# Tuning a nanobody against a phage terminase small subunit

The starting design is a 122-residue nanobody that sits against a mostly helical surface of a P27 family phage terminase small subunit from an Actinomycetota bacterium.

Target sequence: MTESTNPKPPAGLSKRAQALWSATVSTVSLAAAELELLRHACVALDRCDEAAEVLARDGVVVTDRYGSPKQHPAADVEARNKALFARLVAQLGIEAPSSPKRVRRPASGPLAVDVPPRPAGVTAEPRERIRLA

Starting nanobody: QVQLQESGGGLVQPGGSLRLSCSASGSIVSDLVVGWYRQALGKQRELVANIFRSGRTLYIDSVKGRFTISRDNAKNMVYLQMNSLKPEDTAVYFCNALEFPIFGFRPSGQYWGQGTQVTVSS

Predicted structure:
């Protein structure tokens, strides 16, 4: 196997989204279409974070042009991007970053020998290959 | 504990420029949501510009095209470049930071600088 350079994160991602990208591509080999799905997931994560940041500054209730209270529009942005993120992660078959004690590249044939992490609540290994792992 | 220190305020003629600086200690600025607020005499403090953790920015309409918020991660600084200044921009300007946990959607802290006076006057 010739080591290939992992695909670089798209420009414009936060550190958090870049970490998701890098952890994923170092663990699994992705086809071009799957890389595009990963890009959208990373962007969705950032849009969700930004919506939460707006809500933290403005509160979840705002006043409309008639003086009546209404939900801040960023709440919808947050909800849609959380849902989008969850769908894309599921389509890619990847675990959330907070659980990868044993991230490994799915092989292509490349079930390369992986070093399991120290035993910290080992999950059953997904035998489904998943497009992403 | 995050601490913010502002500089760069002063007196300037209409049409002039100033660059405000906000240095942070106790955290990396790219982990913070940093905003510039201003408070004119007798008015409520208002958000002027914000830079998200992603690096995307937000401005109120009255300053769009004239003000630019930016972040220098190497120097751990956030700047507000203010061009084409108008008398109505006269205010005390404050740097504000929200701290978020790595995996969370609620701030774990909020911090303010001391404020720096900007006066636009002929």
């Amino acid at each position: 196997m010739t080591e290939s350079t992992n695909p670089k994160p798209p420009a414009g991602l936060s550190k958090r989204a870049q970490a998701l990208w890098s952890a994923t591509v170092s663990t699994v080999s992705l086809a071009a279409a799957e890389l595009e799905l990963l890009r959208h997931a990373c962007v969705a994560l950032d849009r969700c974070d930004e919506a939460a940041e707006v809500l933290a500054r403005d509160g979840v209730v705002v006043t409309d042009r008639y003086g009546s209270p209404k939900q801040h529009p960023a709440a919808d942005v947050e909800a849609r991007n959380k849902a989008l993120f969850a769908r894309l992660v599921a389509q890619l078959g990847i675990e959330a970053p907070s659980s990868p004690k044993r991230v490994r590249r799915p092989a292509s044939g490349p079930l390369a020998v992986d070093v399991p992490p120290r035993p910290a609540g080992v999950t059953a290994e997904p035998r489904e290959r998943i497009r992403l792992a | 504990q995050v601490q913010l220190q502002e500089s760069g305020g002063g007196l300037v003629q209409p049409g002039g420029s100033l660059r405000l600086s906000c240095s942070a200690s106790g955290s990396i600025v790219s982990d913070l949501v940093v905003g510039w607020y201003r408070q004119a005499l007798g008015k409520q403090r208002e958000l002027v510009a914000n830079i998200f953790r992603s690096g995307r920015t937000l401005y109120i309409d009255s300053v769009k095209g004239r003000f630019t918020i930016s972040r220098d991660n190497a120097k751990n600084m956030v700047y507000l470049q203010m061009n084409s200044l108008k008398p109505e921009d006269t205010a005390v300007y404050f740097c504000n930071a929200l701290e978020f946990p790595i995996f969370g959607f609620r701030p774990s802290g909020q911090y303010w600088g001391q404020g720096t006076q900007v006066t636009v006057s002929s």

Every structure and binding outcome here is a prediction, with no affinity measurement behind it. Numbering runs sequentially along each chain, without an antibody scheme.

In CDR1, Asp31 forms a salt bridge with target Lys15. In CDR2, Phe52 lies across target Glu50, Glu53 and Val54, while Arg53 and Arg56 pair with target Glu53 and Glu50, respectively. CDR3 adds nonpolar contacts through Leu98, Phe100, Phe105 and Pro107. Target Arg57 hydrogen-bonds to the nanobody's Tyr37, Asn50, Asn96 and Val33 backbone.

Each candidate is compared with the parent sequence, meaning the best design so far.

## 1. Positions 98 and 103

Arginine in place of Leu98, with threonine in place of Phe103, gives a large predicted loss. Leu98 rests against target Arg57, whereas Phe103 only grazes target Arg16 and Pro97. The candidate has no reliable pose. Repulsion between the new arginine and target Arg57 is plausible, but either mutation could contribute.

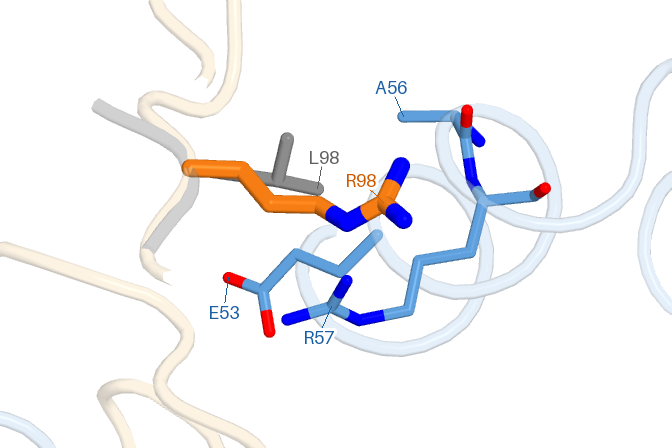
Arginine in place of Leu98, overlaid on the parent's pose near target Glu53, Ala56 and Arg57, with the old side chain gray, the new one orange and target residues blue. These views use one predicted model apiece and draw its polar contacts as dashes; some don't hold up in repeat predictions, and the text doesn't count them.

## 2. Positions 28 and 110

With aspartate in place of Ile28 and asparagine in place of Gln110, computed binding goes up. Ile28 hardly reaches target Lys15, but the negatively charged aspartate forms a salt bridge with it. Asn110 gives up glutamine's faint contact with target Arg57. Elsewhere, the nanobody's Asp31 and Leu47 settle against target Lys15 and Arg57, respectively. The credit cannot be divided, and both mutations enter the parent sequence.

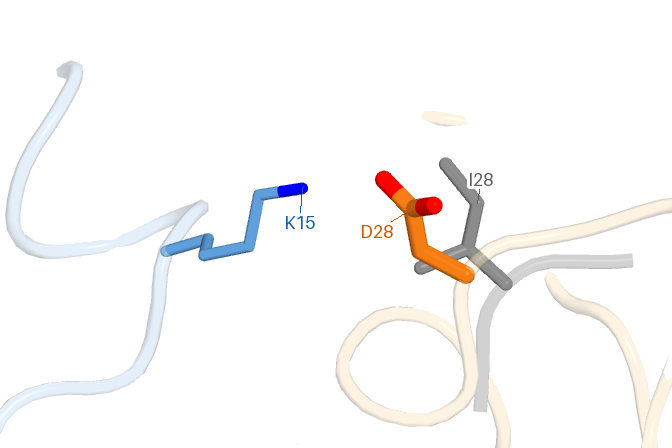
Aspartate in place of Ile28, beside target Lys15.

## 3. Positions 54 and 105

Valine in place of Ser54 plus tyrosine in place of Phe105 is predicted to be harmful. Valine lacks the hydroxyl that lets serine hydrogen-bond to target Glu50, and tyrosine adds one to a ring nestled against target Cys48, Ala52 and Lys82. Either change might matter, though the candidate cannot be placed with confidence.

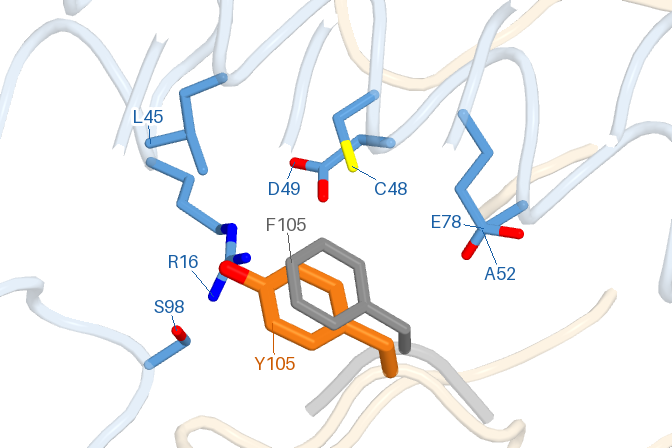
Tyrosine in place of Phe105, overlaid on the parent's pose near target Cys48, Asp49 and Ala52.

## 4. Position 28

Tyrosine in place of Asp28 is predicted to be tolerated, with binding about level. The salt bridge to target Lys15 gives way to a glancing contact. That suggests this bridge is dispensable and may not explain the gain in candidate 2. The parent sequence keeps Asp28.

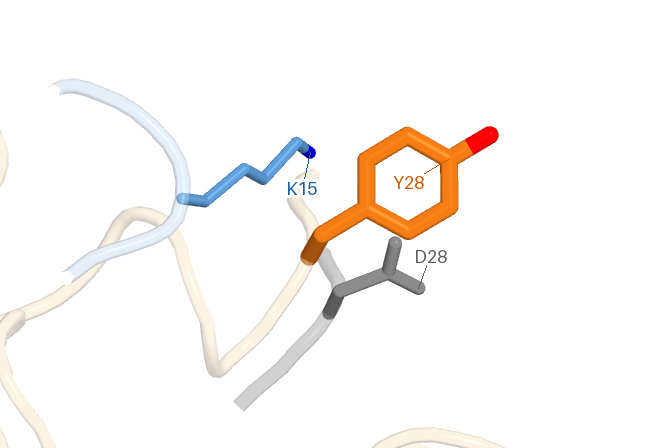
Tyrosine in place of Asp28, beside target Lys15.

## 5. Positions 30 and 102

Aspartate in place of Ser30 and alanine in place of Ile102 bring a predicted gain. Where serine only brushes target Lys15, aspartate lies against it and forms a salt bridge. Position 102 keeps its hydrogen bond to target Arg16, which runs through the backbone and needs no long side chain. The new charge pair is the more visible explanation, though it is not tested alone. Both mutations are carried forward.

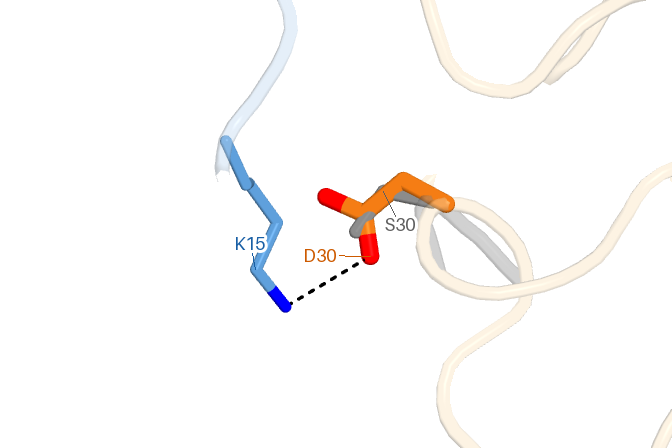
Aspartate in place of Ser30, beside target Lys15.

## 6. Positions 30 and 34

Serine in place of Asp30, together with methionine in place of Val34, sends computed binding sharply down. The salt bridge to target Lys15 becomes a hydrogen bond. Methionine loses valine's marginal contact with target Arg57, and the nanobody's Asn50 no longer rests against that arginine. Losing the charge may hurt, but the longer methionine could also disturb the nanobody's own packing.

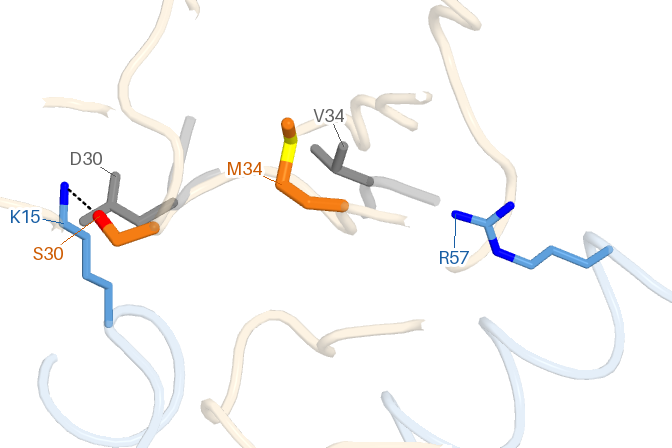
Serine in place of Asp30 and methionine in place of Val34, with target Lys15 and Arg57.

## 7. Positions 35 and 54

Aspartate in place of Gly35 with arginine in place of Ser54 is predicted to be severely damaging. In the parent sequence, Gly35 sits just within reach of target Arg57 and Ser54 hydrogen-bonds to target Glu50. Both new charges look complementary, yet no dependable pose emerges. Perhaps one or both sites lack room for a larger side chain.

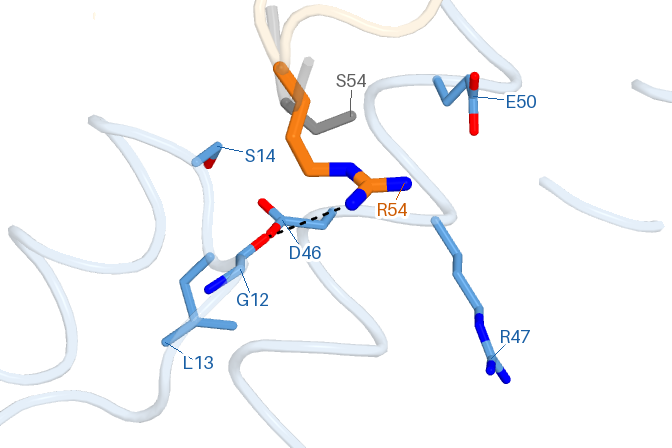
Arginine in place of Ser54, with target Ser14, Asp46, Arg47 and Glu50.

## 8. Position 33

Serine in place of Val33 produces a large predicted gain. Serine preserves valine's contact with target Glu53 and its backbone hydrogen bond to target Arg57, then adds side-chain hydrogen bonds to both. A small hydroxyl probably suits these charged neighbours better than valine's methyl groups, since it can both donate and accept a hydrogen bond. This mutation acts alone, so it earns the credit and joins the parent sequence.

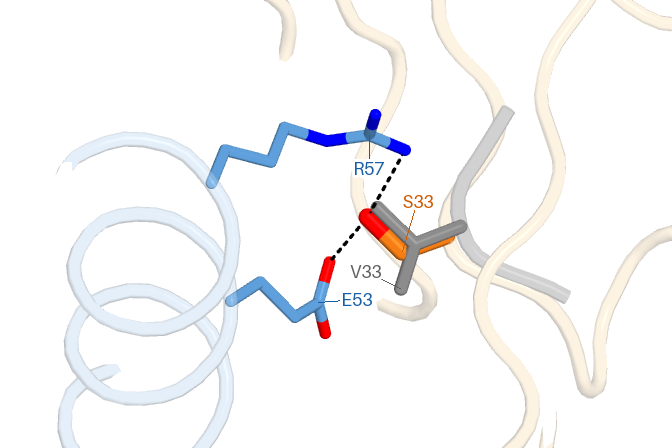
Serine in place of Val33, with target Glu53 and Arg57.

## 9. Positions 30 and 52

With serine in place of Asp30 and leucine in place of Phe52, computed binding goes down. Position 30 loses its salt bridge to target Lys15. Leucine still meets target Glu50 and Glu53 but, unlike the ring, misses target Val54. The pose shifts, and the nanobody's Ser33 loses its side-chain bond to target Arg57. Lost charge and reduced coverage may both contribute.

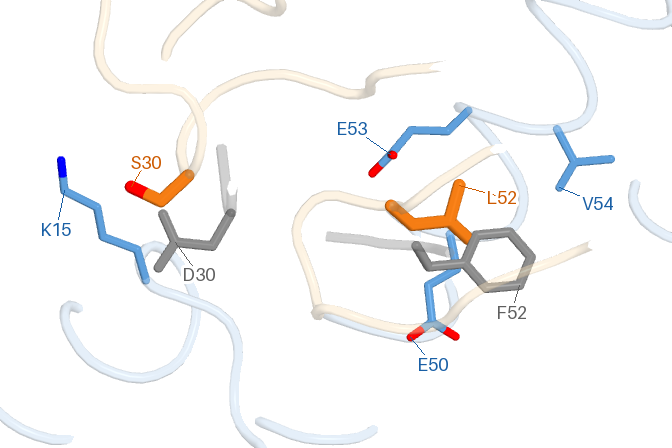
Leucine in place of Phe52 and serine in place of Asp30, with target Lys15, Glu50, Glu53 and Val54.

## 10. Positions 52 and 96

Glycine in place of Phe52 and tryptophan in place of Asn96 cause a heavy predicted loss. Removing the ring leaves only a trace of contact with target Glu53. Tryptophan leans on target Arg57 without replacing asparagine's hydrogen bond. The nanobody shifts and Ser33 loses all its hydrogen bonds to the target, suggesting that this network depends on the residues around it.

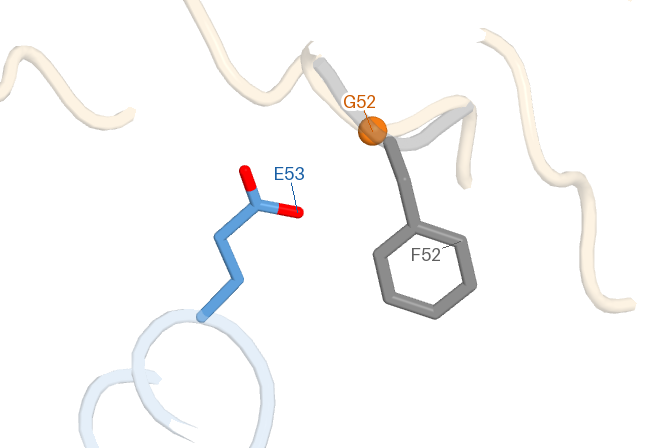
Glycine in place of Phe52 near target Glu53, with the parent overlaid on the new pose.

## 11. Positions 33 and 52

Alanine in place of both Ser33 and Phe52 is predicted to be damaging. Ala33 retains the backbone bond to target Arg57 but cannot make serine's two side-chain bonds. The nanobody's Ala52 scarcely reaches target Glu50 and Glu53, which the ring covers. Both mutations remove contacts, so neither can be singled out.

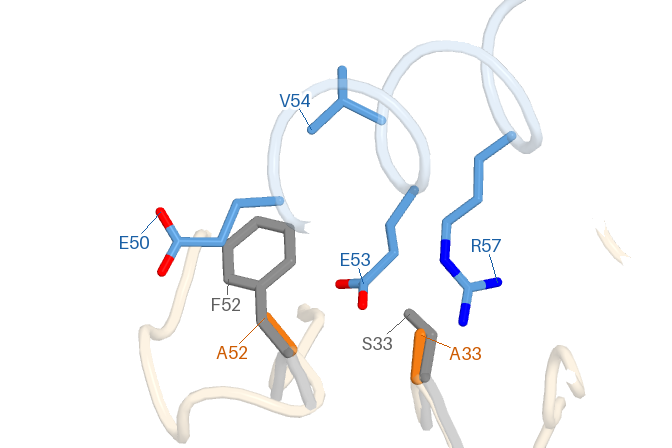
Alanine in place of Ser33 and Phe52, with target Glu50, Glu53, Val54 and Arg57.

## 12. Position 28

Glutamate in place of Asp28 leaves computed binding essentially unchanged. The longer acid keeps the salt bridge to target Lys15, although the nanobody's Arg53 loses one with target Asp49. Together with the tyrosine result, this points to a permissive position. Asp28 stays.

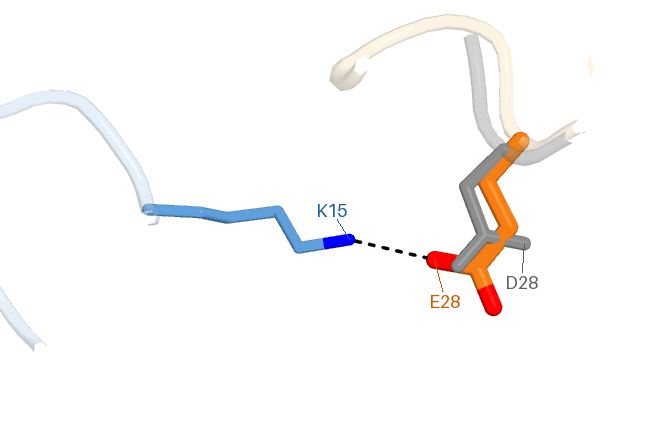
Glutamate in place of Asp28, beside target Lys15.

## 13. Positions 54 and 58

Threonine in place of Ser54 plus valine in place of Leu58 is predicted to be very harmful. Threonine keeps serine's contacts with target Asp46 and Glu50, including the hydrogen bond, and also reaches target Ser14. Neither residue at position 58 touches the target consistently. The pose moves and the nanobody's Asp30 loses its close packing against target Lys15, but the contacts do not readily explain so large a drop.

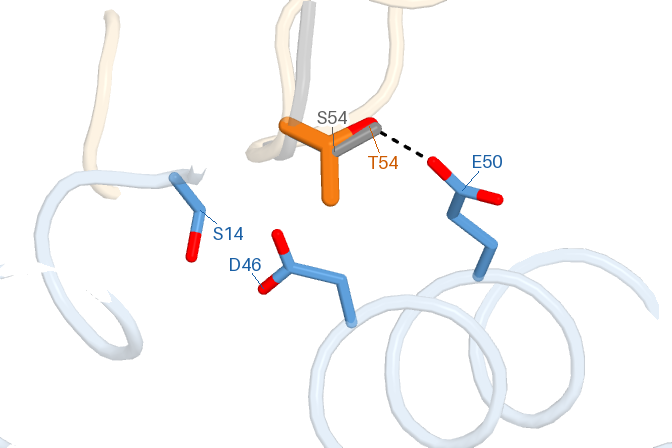
Threonine in place of Ser54 near target Ser14, Asp46 and Glu50, with the parent overlaid on the new pose.

## 14. Position 98

Tyrosine in place of Leu98 drives computed binding far down. Like leucine, tyrosine lies against target Arg57, and it also contacts target Ala56 and hydrogen-bonds to its backbone. These added contacts do not account for the loss. The bulkier, rigid ring may fit less comfortably than leucine, a reminder that more contacts need not mean a better design.

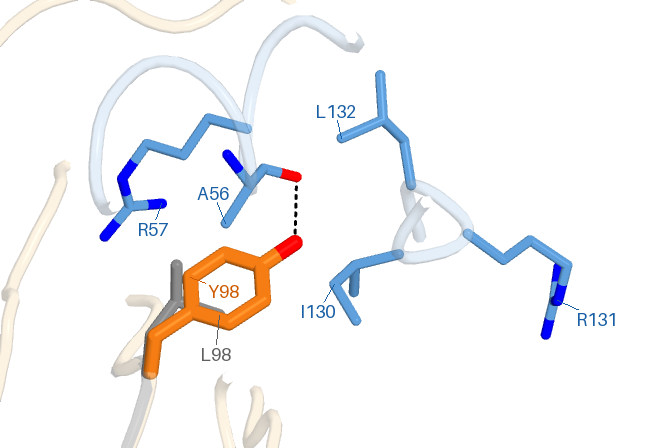
Tyrosine in place of Leu98 near target Ala56 and Arg57, with the parent overlaid on the new pose.

## 15. Positions 33 and 56

Glutamate in place of Ser33 and tyrosine in place of Arg56 yield a steep predicted loss. With no trustworthy pose, the explanation must be inferred from the parent sequence. Glutamate would put a longer, negative side chain beside target Glu53, where serine hydrogen-bonds. Tyrosine would remove a positive charge near target Arg47, but also sacrifice the salt bridge to target Glu50.

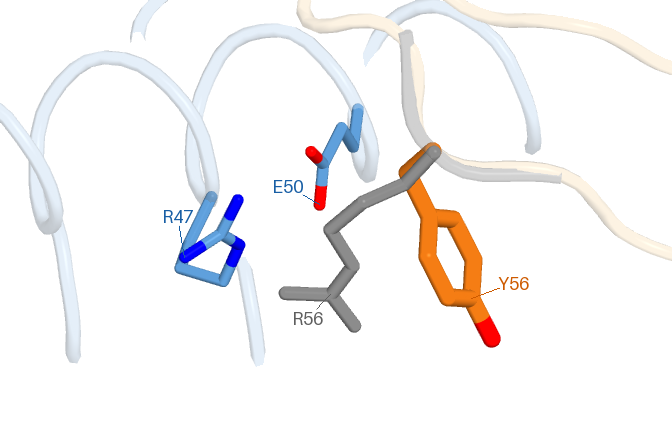
Tyrosine in place of Arg56, overlaid on the parent's pose near target Arg47 and Glu50.

## 16. Positions 35 and 98

Aspartate in place of Gly35 with glutamate in place of Leu98 is predicted to be highly damaging. Neither acid pairs with target Arg57: Asp35 only skims it, as glycine does, and Glu98 loses leucine's contact. The nanobody's Ser33 and Tyr37 also lose their hydrogen bonds to that arginine. The added charges seem to disrupt the existing arrangement without supplying a replacement.

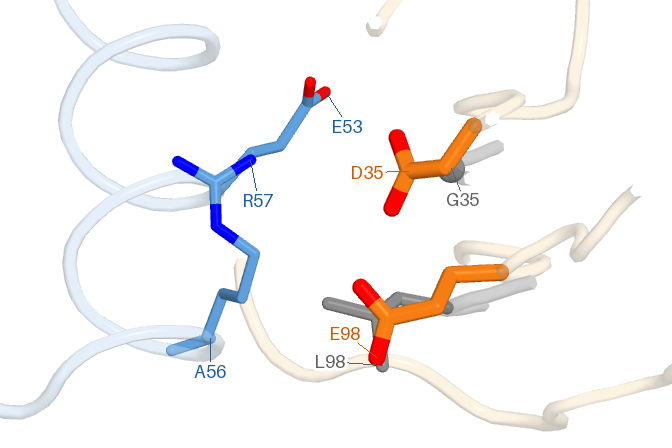
Glutamate in place of Leu98 and aspartate in place of Gly35, with target Glu53, Ala56 and Arg57.

## The resulting design and what the target wants

Candidate 8 is the best overall, with a large predicted gain over the start and a confidently modelled interface. It carries Asp28, Asp30, Ser33, Ala102 and Asn110.

Final sequence: QVQLQESGGGLVQPGGSLRLSCSASGSDVDDLSVGWYRQALGKQRELVANIFRSGRTLYIDSVKGRFTISRDNAKNMVYLQMNSLKPEDTAVYFCNALEFPAFGFRPSGNYWGQGTQVTVSS

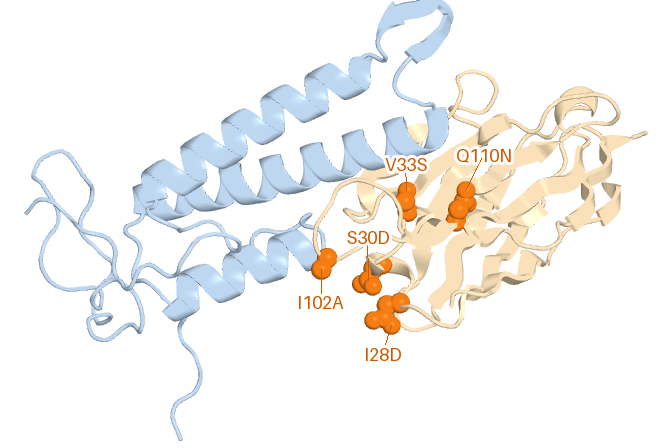
The final complex, with the target pale blue, the nanobody pale orange and side chains that differ from the start as orange spheres.

The predictions most clearly favor serine at nanobody position 33, linking target Glu53 and Arg57. Around that arginine, they favor neutral partners: hydrogen bonds from Tyr37, Asn50 and Asn96, and aliphatic contact from Leu98.

Near target Lys15, they favor an acidic CDR1. Asp30 has consistent support, though always from paired mutations, while position 28 also accepts glutamate or tyrosine. Along the acidic stretch of the target helix, the preferred CDR2 offers an aromatic ring at 52, a small hydroxyl at 54 and arginines at 53 and 56. The nanobody's Asp31, Tyr37, Asn50, Arg53, Phe100 and Pro107 make modelled contacts but are never varied, and Phe105 is never varied alone.

The predictions argue against tyrosine at 98. Less directly, since these mutations come in pairs, they argue against shrinking Phe52, enlarging Ser54, or putting charges at 33, 35 or 98. Around target Arg57, they favor preserving the hydrogen-bond network over adding an opposite charge.